A protein surface that mixes aromatic rings, charged side chains and exposed backbone poses a chemical problem: a binder must cover the greasy parts without leaving polar groups stranded. Here the surface belongs to a DUF6922 domain-containing protein from the Parcubacteria group, and the binder is an antibody Fv. All structures and binding effects are computed, not measured.

Target: MKRLPEIFRSILWSYDFEKCDPKTMKNTIITNTIAYGDLDHWRWIKSFYGVSEVQKTLNNISVSAIRPSAIKLANIMFKS

Starting design: VH: QVQLQQSRAELARPGASVKMSCKASGYTFTRSVIQWVKQRPGQALEWIGYIMVLRGYTKNNQKFKDKATLTADKSSSTAYMQLSSLTSDDSAVYYCARLFSRDVYWGQGTTLTVSS VL: DIVLTQSPAILSVTPGDSVSLSCRASQSVETRLHWYQQRSHESPRLLITYATSRYSGIPSRFSGNGSGTDFTLNINSVETEDFGMYFCQQIHSPPLTFGGGTKLEIK

Predicted structure:
Amino acid sequence: MKRLPEIFRSILWSYDFEKCDPKTMKNTIITNTIAYGDLDHWRWIKSFYGVSEVQKTLNNISVSAIRPSAIKLANIMFKS
Amino acid sequence: QVQLQQSRAELARPGASVKMSCKASGYTFTRSVIQWVKQRPGQALEWIGYIMVLRGYTKNNQKFKDKATLTADKSSSTAYMQLSSLTSDDSAVYYCARLFSRDVYWGQGTTLTVSS
Amino acid sequence: DIVLTQSPAILSVTPGDSVSLSCRASQSVETRLHWYQQRSHESPRLLITYATSRYSGIPSRFSGNGSGTDFTLNINSVETEDFGMYFCQQIHSPPLTFGGGTKLEIK
């Protein structure tokens, strides 16, 4: 079982981190990483979920929830 | 040990601005969320807003959007709140507090008195 | 905005009594609710995180339960140092609102 790295604790601050499961919380983790994360967070979700899954989540995110510049950068970073 | 040291009590005139500080130690400042809270004497806590220090993202209670400005200085590990256009209604104790999963650590508070 | 309604506003008890304090949210906050104690002229003190998790150093007479909209803080066998104000805060969505508080006072 893979657990979230401790670096995610700060961008998931409103969640009980001890109960966060990267498999069941994929969309939340990807969304918060794109919105609030740094390069270490971005590298981890790319490695763990893969480019295809990250891109699927990006296509389904409400644009009002994330700054347009963050979405634009993410589309560049996760382009296959 | 986590510590949040807030700046000294402030005395201000109506119409002025003040900038309060919240200096952090004992943890990685850039990977934290700092909330600011107002409490008038004998009253409940009012949430002002927070800053996610890493990227400087802020979210303010709409009630305070033109009143309070939240910033952070990573080099000094210090979060700031500026209150503008002061009135007597701004007289209160102001707290900063770190939100970090199961841990919420509070500063000691800064008392602001606005009087003519 | 999510409104947190605490009841009762005042709870008068004798040391040794067991009490329950209520916090009701206007919409679901899941388990993302914290409980604080505040004594006169002090900063809030974290008691319970995420509705049920007792914070480090908090006596076992304090416990929390609930999820969704209805939350309870229990104090089993109130001690003299327990008198003061109790607040809930939801951290589910901004604004991260507080309840109006319950004052626990000596009868």
């Amino acid at each position: 079982m893979k657990r979230l790295p401790e670096i995610f604790r700060s961008i998931l601050w409103s969640y009980d981190f001890e109960k966060c499961d990267p498999k069941t919380m994929k969309n939340t983790i990807i969304t918060n990483t794109i919105a609030y994360g740094d390069l270490d967070h971005w590298r981890w979700i790319k490695s763990f979920y893969g480019v295809s899954e990250v891109q699927k989540t990006l296509n389904n995110i409400s644009v009002s929830a994330i700054r347009p510049s963050a979405i634009k950068l993410a589309n560049i970073m996760f382009k296959s | 040990q986590v510590q949040l040291q807030q700046s000294r009590a402030e005395l201000a005139r109506p119409g002025a601005s003040v900038k309060m500080s919240c200096k952090a130690s004992g943890y990685t400042f850039t990977r934290s969320v700092i909330q600011w809270v107002k409490q008038r004497p004998g009253q409940a806590l009012e949430w002002i807003g927070y800053i996610m220090v890493l990227r400087g993202y802020t979210k303010n209670n709409q009630k305070f959007k033109d009143k309070a400005t939240l910033t952070a200085d990573k080099s000094s590990s210090t979060a700031y709140m500026q209150l503008s256009s002061l009135t007597s209604d701004d007289s209160a104790v102001y707290y900063c507090a770190r939100l970090f999963s199961r841990d919420v650590y509070w500063g000691q508070g800064t008392t602001l008195t606005v009087s003519s | 905005d999510i409104v947190l309604t605490q009841s009762p506003a005042i709870l008068s008890v004798t040391p040794g009594d067991s009490v329950s304090l209520s916090c009701r949210a206007s919409q679901s906050v899941e388990t993302r609710l914290h409980w604080y104690q505040q004594r006169s002229h002090e900063s809030p003190r974290l008691l319970i995180t995420y509705a049920t998790s007792r914070y480090s150093g908090i006596p076992s007479r304090f416990s929390g339960n609930g999820s969704g909209t209805d939350f309870t803080l229990n104090i089993n066998s109130v001690e003299t140092e327990d008198f003061g104000m109790y607040f809930c805060q939801q951290i589910h969505s901004p604004p991260l609102t507080f309840g109006g508080g319950t004052k626990l006072e000596i009868k």

H: and L: mark the binder's heavy and light chains, and residues without a prefix are the target's. Numbering runs sequentially along each chain and follows no antibody scheme. Each mutant is built on the running best, initially the starting design, and compared with it.

Problem: What happens with H:R102W in CDR-H3 and L:R32K in CDR-L1?

Solution: The mutant is predicted to bind more weakly. H:R102 forms a salt bridge with D16, which neutral tryptophan cannot replace, and L:R32 lies against S14 and Y15. The mutant has no reliable pose, so its contacts are unknown.

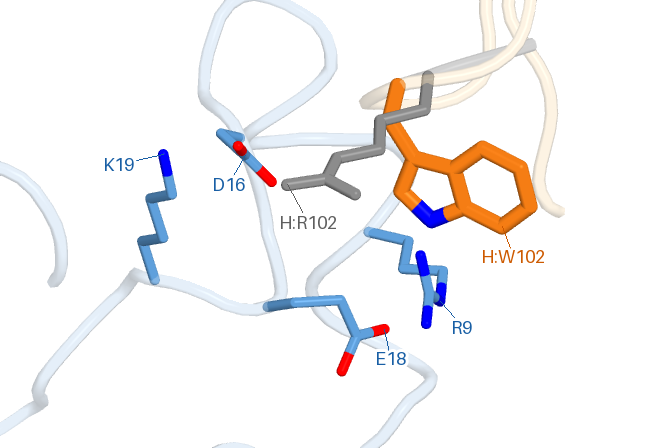
H:R102W near R9, D16, E18 and K19, with the old side chain gray, the new one orange and target residues blue. In every panel, a dashed line is a polar contact in that particular model; only those that persist from model to model count as bonds in the text.

Problem: How does the design respond to H:F100G in CDR-H3 and L:Y50F in CDR-L2?

Solution: Tighter binding is predicted, and both substitutions carry forward. Glycine gives up the ring's packing on R9 and S10. L:F50 loses tyrosine's hydrogen bonds to the W13 and Y15 backbone but still covers S14, Y15 and D16. Meanwhile H:S101 gains contact with F17, and L:I91 with W13, so the trimming may let neighbors settle closer.

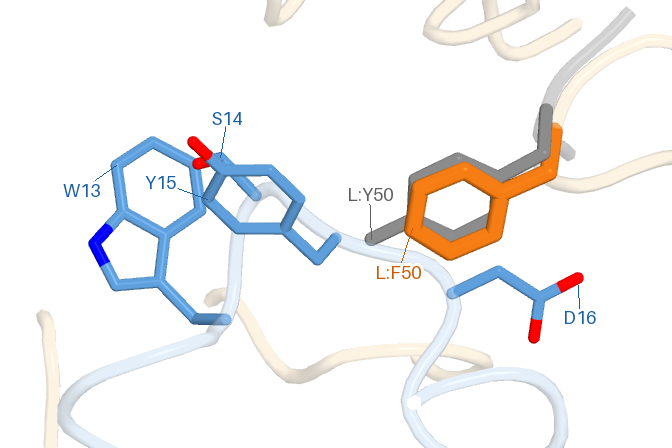
L:Y50F beside W13, S14, Y15 and D16.

Problem: What follows from H:Y50F in CDR-H2 together with H:R102Y?

Solution: This pair is predicted to bind much more weakly. H:F50 still rests on W13. H:Y102 reaches R9 and hydrogen-bonds to E18, but the D16 salt bridge disappears, as do the bonds from H:S101 to the Y15 and F17 backbone. New hydrogen bonds elsewhere apparently do not compensate.

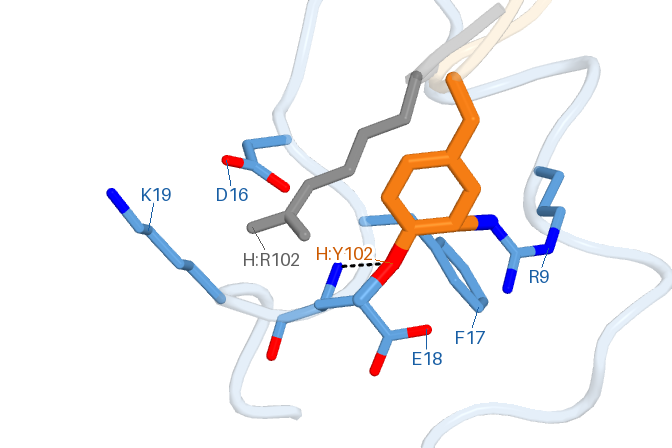
H:R102Y with R9, D16, F17, E18 and K19.

Problem: Consider H:L54N in CDR-H2, H:R102N, and L:I91D in CDR-L3. How does binding change?

Solution: Predicted binding is far weaker, and no convincing pose emerges. Polar groups replace the leucine against G37 and D38 and the isoleucine against W13 and S14, while D16 loses its positive partner. Any of these could be costly.

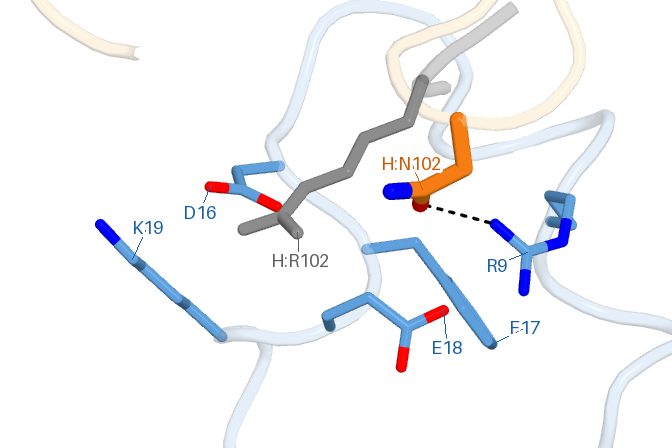
H:R102N near R9, D16, F17, E18 and K19.

Problem: What do H:Y57V in CDR-H2, L:S53N in CDR-L2 and L:P94D in CDR-L3 do?

Solution: The mutant is predicted to bind more tightly and becomes the running best. Valine keeps the contact with Y36. Where serine only grazed D16, the longer L:N53 hydrogen-bonds to it, and L:R32 gains a bond to the S14 backbone. These polar contacts may explain the gain. Neither residue at L:94 touches the target consistently.

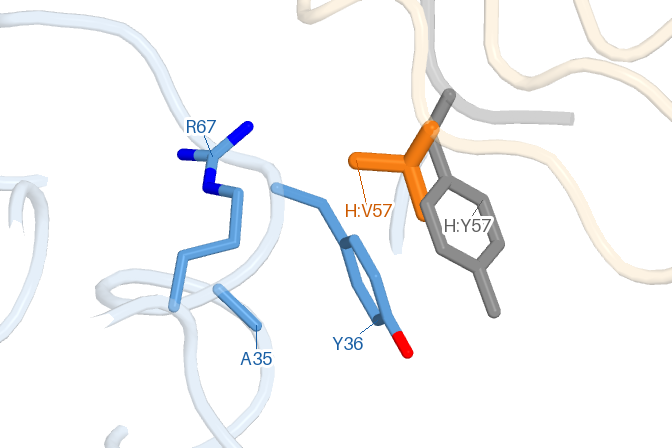
H:Y57V beside A35, Y36 and R67.

Problem: How does a mutant with H:R31K in CDR-H1, H:L54S and L:I91P fare?

Solution: It is expected to bind much more weakly, and its placement is uncertain. H:R31 touches I7 and forms salt bridges with D38 and D40. Since lysine preserves the charge, the likelier costs are lost leucine packing at G37 and D38 or a proline reshaping the loop beside W13 and S14.

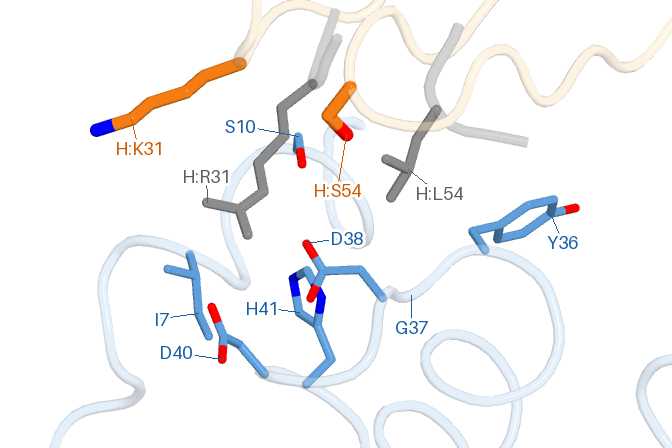
H:R31K and H:L54S amid I7, S10, Y36, G37, D38, D40 and H41.

Problem: What is the effect of H:R55F in CDR-H2 with H:S101Y in CDR-H3?

Solution: Much weaker binding is predicted, without a dependable pose. H:R55 lies on Y36 and hydrogen-bonds to the G37 backbone, which a phenyl ring cannot do, although it would remove a positive charge near R67. H:S101 bonds to the Y15 and F17 backbone, where tyrosine is probably too long to take over.

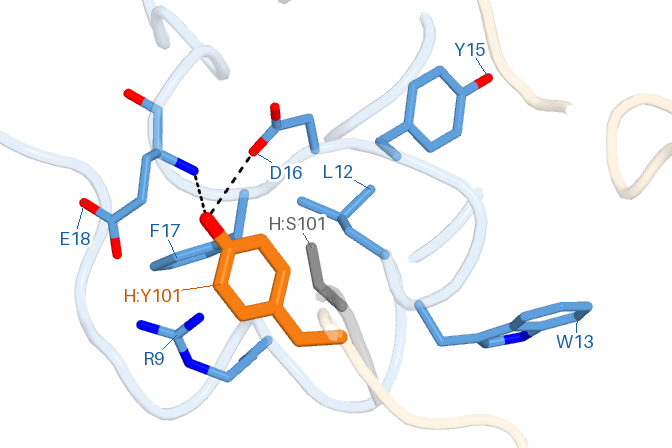
H:S101Y among R9, L12, W13, Y15, D16, F17 and E18.

Problem: What results from combining H:R31E, H:L54N and L:R32Y?

Solution: The combination is predicted to bind far more weakly. It reverses the charge facing D38 and D40, makes H:54 polar, and removes the arginine bonded to the S14 backbone. With no trustworthy pose, these effects cannot be separated.

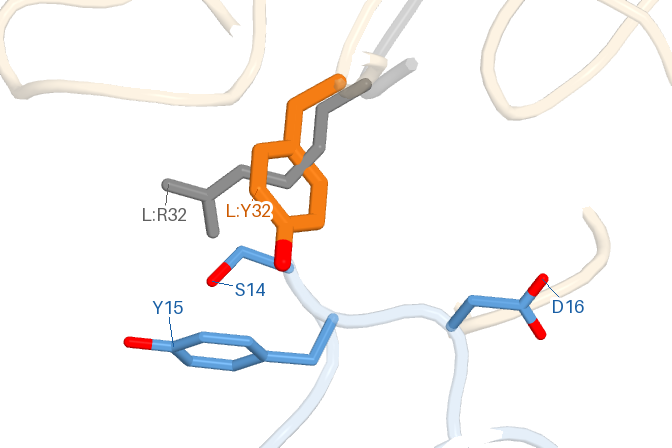
L:R32Y beside S14, Y15 and D16.

Problem: Where do H:Y50W, L:F50I and L:I91T take the design?

Solution: Toward weaker predicted binding. H:W50 contacts Y36 instead of W13. L:I50 retains only D16 from the stretch that phenylalanine covered, and L:T91 keeps W13 but loses S14. H:S101 gains a backbone bond to W13 while losing one to F17. Thinner coverage of this target loop is a plausible cause.

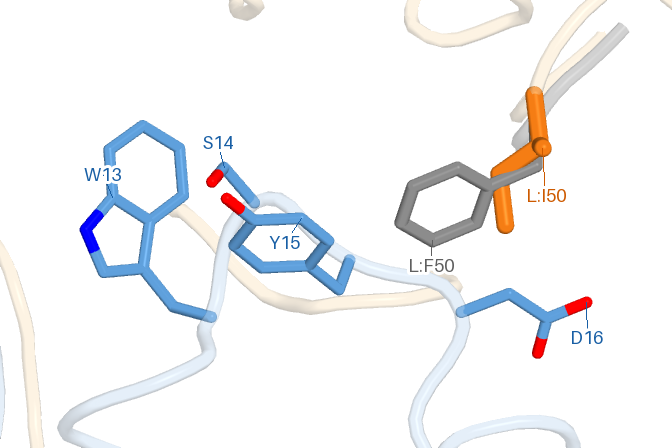
L:F50I with W13, S14, Y15 and D16.

Problem: What comes of H:R31E, H:V57F and H:G100Q together?

Solution: This mutant is predicted to bind more tightly, and all three substitutions are kept. H:F57 extends from Y36 to R67, whose positive charge can suit an aromatic face. Where glycine only brushed W13, H:Q100 packs against R9 and hydrogen-bonds to its backbone. H:S101 adds a backbone-to-backbone bond with W13, and H:L54 moves onto S10. H:E31 merely grazes E6, R9 and S10, so the old salt bridges to D38 and D40 appear dispensable here.

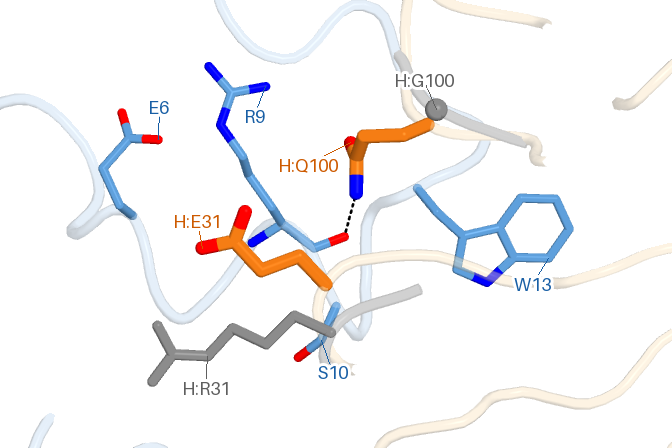
H:R31E and H:G100Q near E6, R9, S10 and W13, with the old binder laid onto the new pose.

Problem: How do H:F57W and H:S101F affect binding?

Solution: The prediction is much weaker binding. H:W57 adds contact with G37 and a bond to the Y36 backbone. H:F101 packs along S14, Y15 and D16 but forfeits serine's bonds to the Y15 and F17 backbone. H:Y50 also leaves W13, and H:Q100 loses its bond to R9. Extra bulk seems a poor exchange for these contacts.

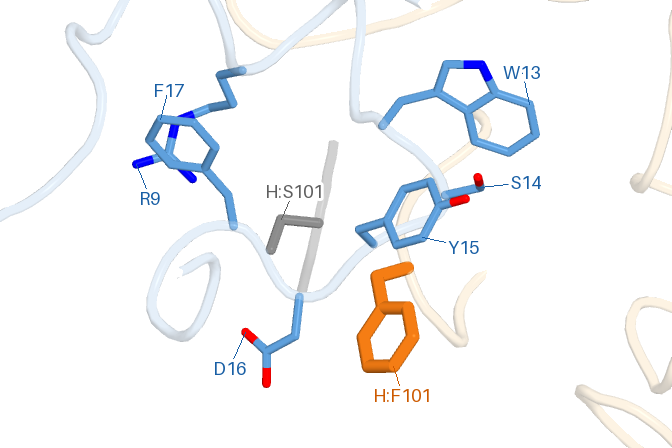
H:S101F among R9, W13, S14, Y15, D16 and F17.

Problem: What happens when L:F50Y accompanies L:I91W?

Solution: The Fv is predicted to bind much more weakly and cannot be placed reliably. Tyrosine at L:50 lay along S14, Y15 and D16 in the starting design, so suspicion falls more on the tryptophan, which may crowd S14 where isoleucine fits.

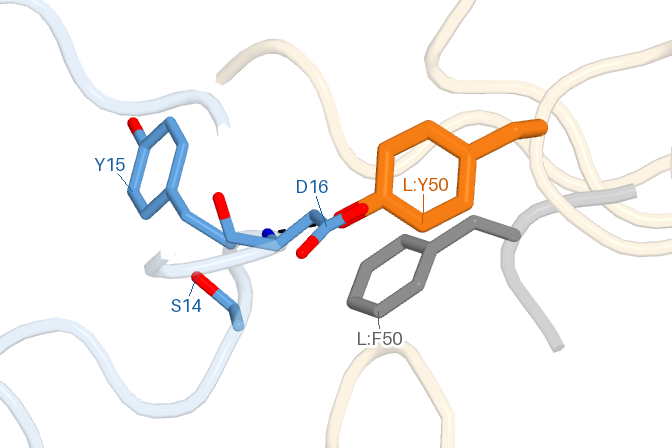
L:F50Y beside S14, Y15 and D16.

Problem: What does pairing H:R102F with L:R32K do?

Solution: Binding is predicted to be far weaker. H:F102 touches D16 but cannot form the salt bridge. L:K32 hardly reaches S14 and Y15, whereas arginine bonds to both the side chain and backbone of S14. At L:32, the broad guanidinium group probably offers something that charge alone does not.

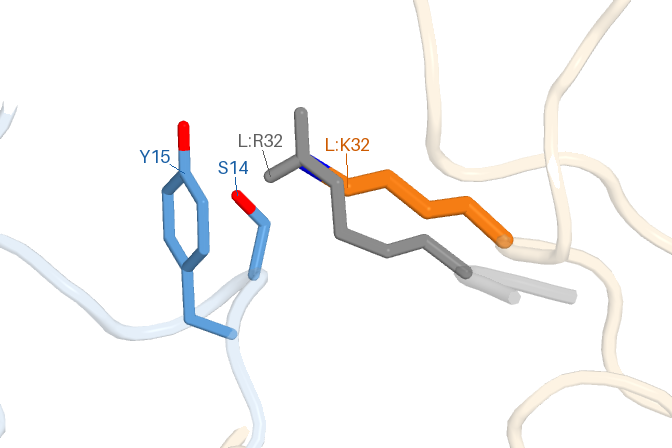
L:R32K next to S14 and Y15.

Problem: How does the design fare with H:L99W and H:Q100Y, both in CDR-H3?

Solution: It is expected to bind much more weakly. The new rings keep contact with W13 and R9 respectively, and H:Q35 now touches W13. However, the bond to the R9 backbone is gone, and H:S101 loses its bonds to W13 and Y15. The larger residues may push the loop out of register.

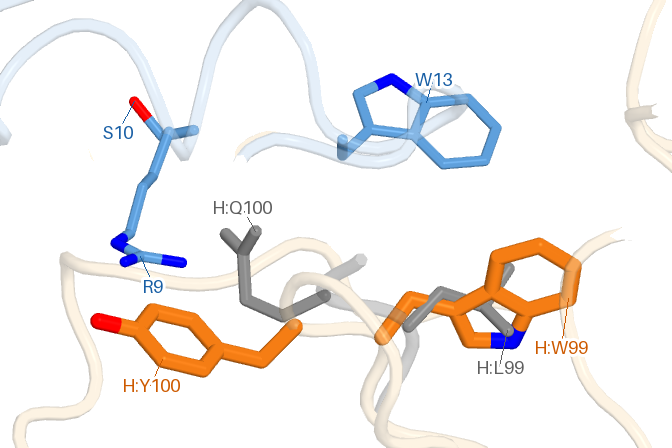
H:Q100Y and H:L99W near R9, S10 and W13.

Problem: What is the outcome of H:Y50I with H:L54P?

Solution: Weaker binding is predicted. H:I50 still meets W13, but proline scarcely touches S10, which leucine packs against. H:R55 leaves D38 and H:Q100 loses its bond to R9, although L:N53 bonds to D16 again. Proline may distort CDR-H2, though neither substitution is tested alone.

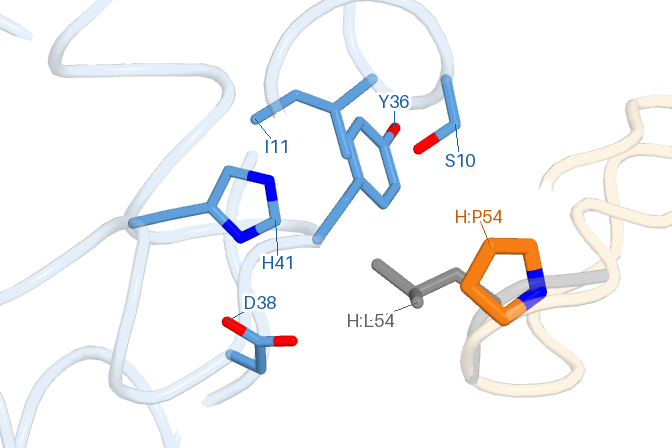
H:L54P amid S10, I11, Y36, D38 and H41.

Problem: What do H:L99Y and H:S101P bring about?

Solution: The mutant is predicted to bind far more weakly. H:Y99 stays on W13, and H:P101 packs against R9, W13 and F17. Proline has neither a backbone NH nor a hydroxyl, however, and serine's bonds to W13, Y15 and F17 vanish, a likely cause. H:Q100 also loses its bond to R9.

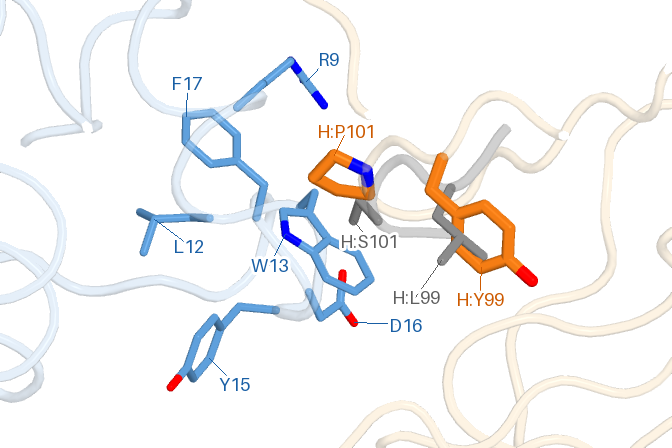
H:S101P and H:L99Y among R9, L12, W13, Y15, D16 and F17.

The best design overall carries H:R31E, H:Y57F, H:F100Q, L:Y50F, L:S53N and L:P94D. It has a confidently modelled interface and is predicted to bind much more tightly than the starting design.

Final design: VH: QVQLQQSRAELARPGASVKMSCKASGYTFTESVIQWVKQRPGQALEWIGYIMVLRGFTKNNQKFKDKATLTADKSSSTAYMQLSSLTSDDSAVYYCARLQSRDVYWGQGTTLTVSS VL: DIVLTQSPAILSVTPGDSVSLSCRASQSVETRLHWYQQRSHESPRLLITFATNRYSGIPSRFSGNGSGTDFTLNINSVETEDFGMYFCQQIHSDPLTFGGGTKLEIK

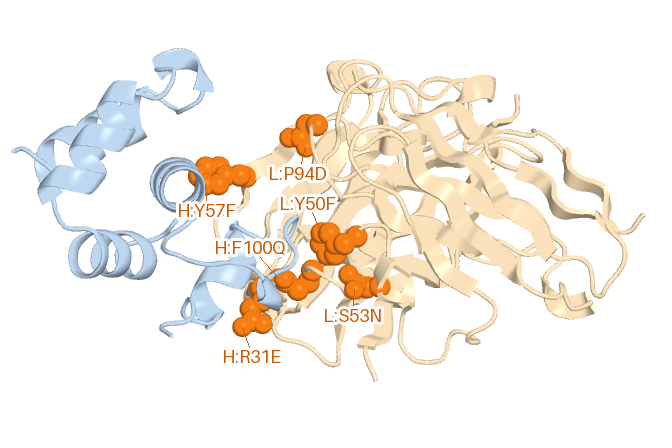
The final complex, with the target pale blue, the binder pale orange and side chains that differ from the start as orange spheres.

Because substitutions always came in groups, preferences at single positions are inferences. The predictions favor a binder that grips the target loop from W13 to D16. H:V33, H:Y50, H:L99 and L:L96 surround W13 with hydrophobic surface, while L:F50 and L:I91 cover the adjoining stretch. The polar anchors are a small serine at H:101 for the target backbone, arginine at H:102 for D16, and arginine at L:32 for S14. At the edges, the predictions favor glutamine at H:100 against R9, leucine at H:54 against S10, and phenylalanine at H:57 across Y36 and R67.

They disfavor rings at H:101, larger aromatics at H:99, neutral residues at H:102, and replacement of H:L54 or L:I91. Above all, they argue against adding bulk at the expense of hydrogen bonds to the target's backbone.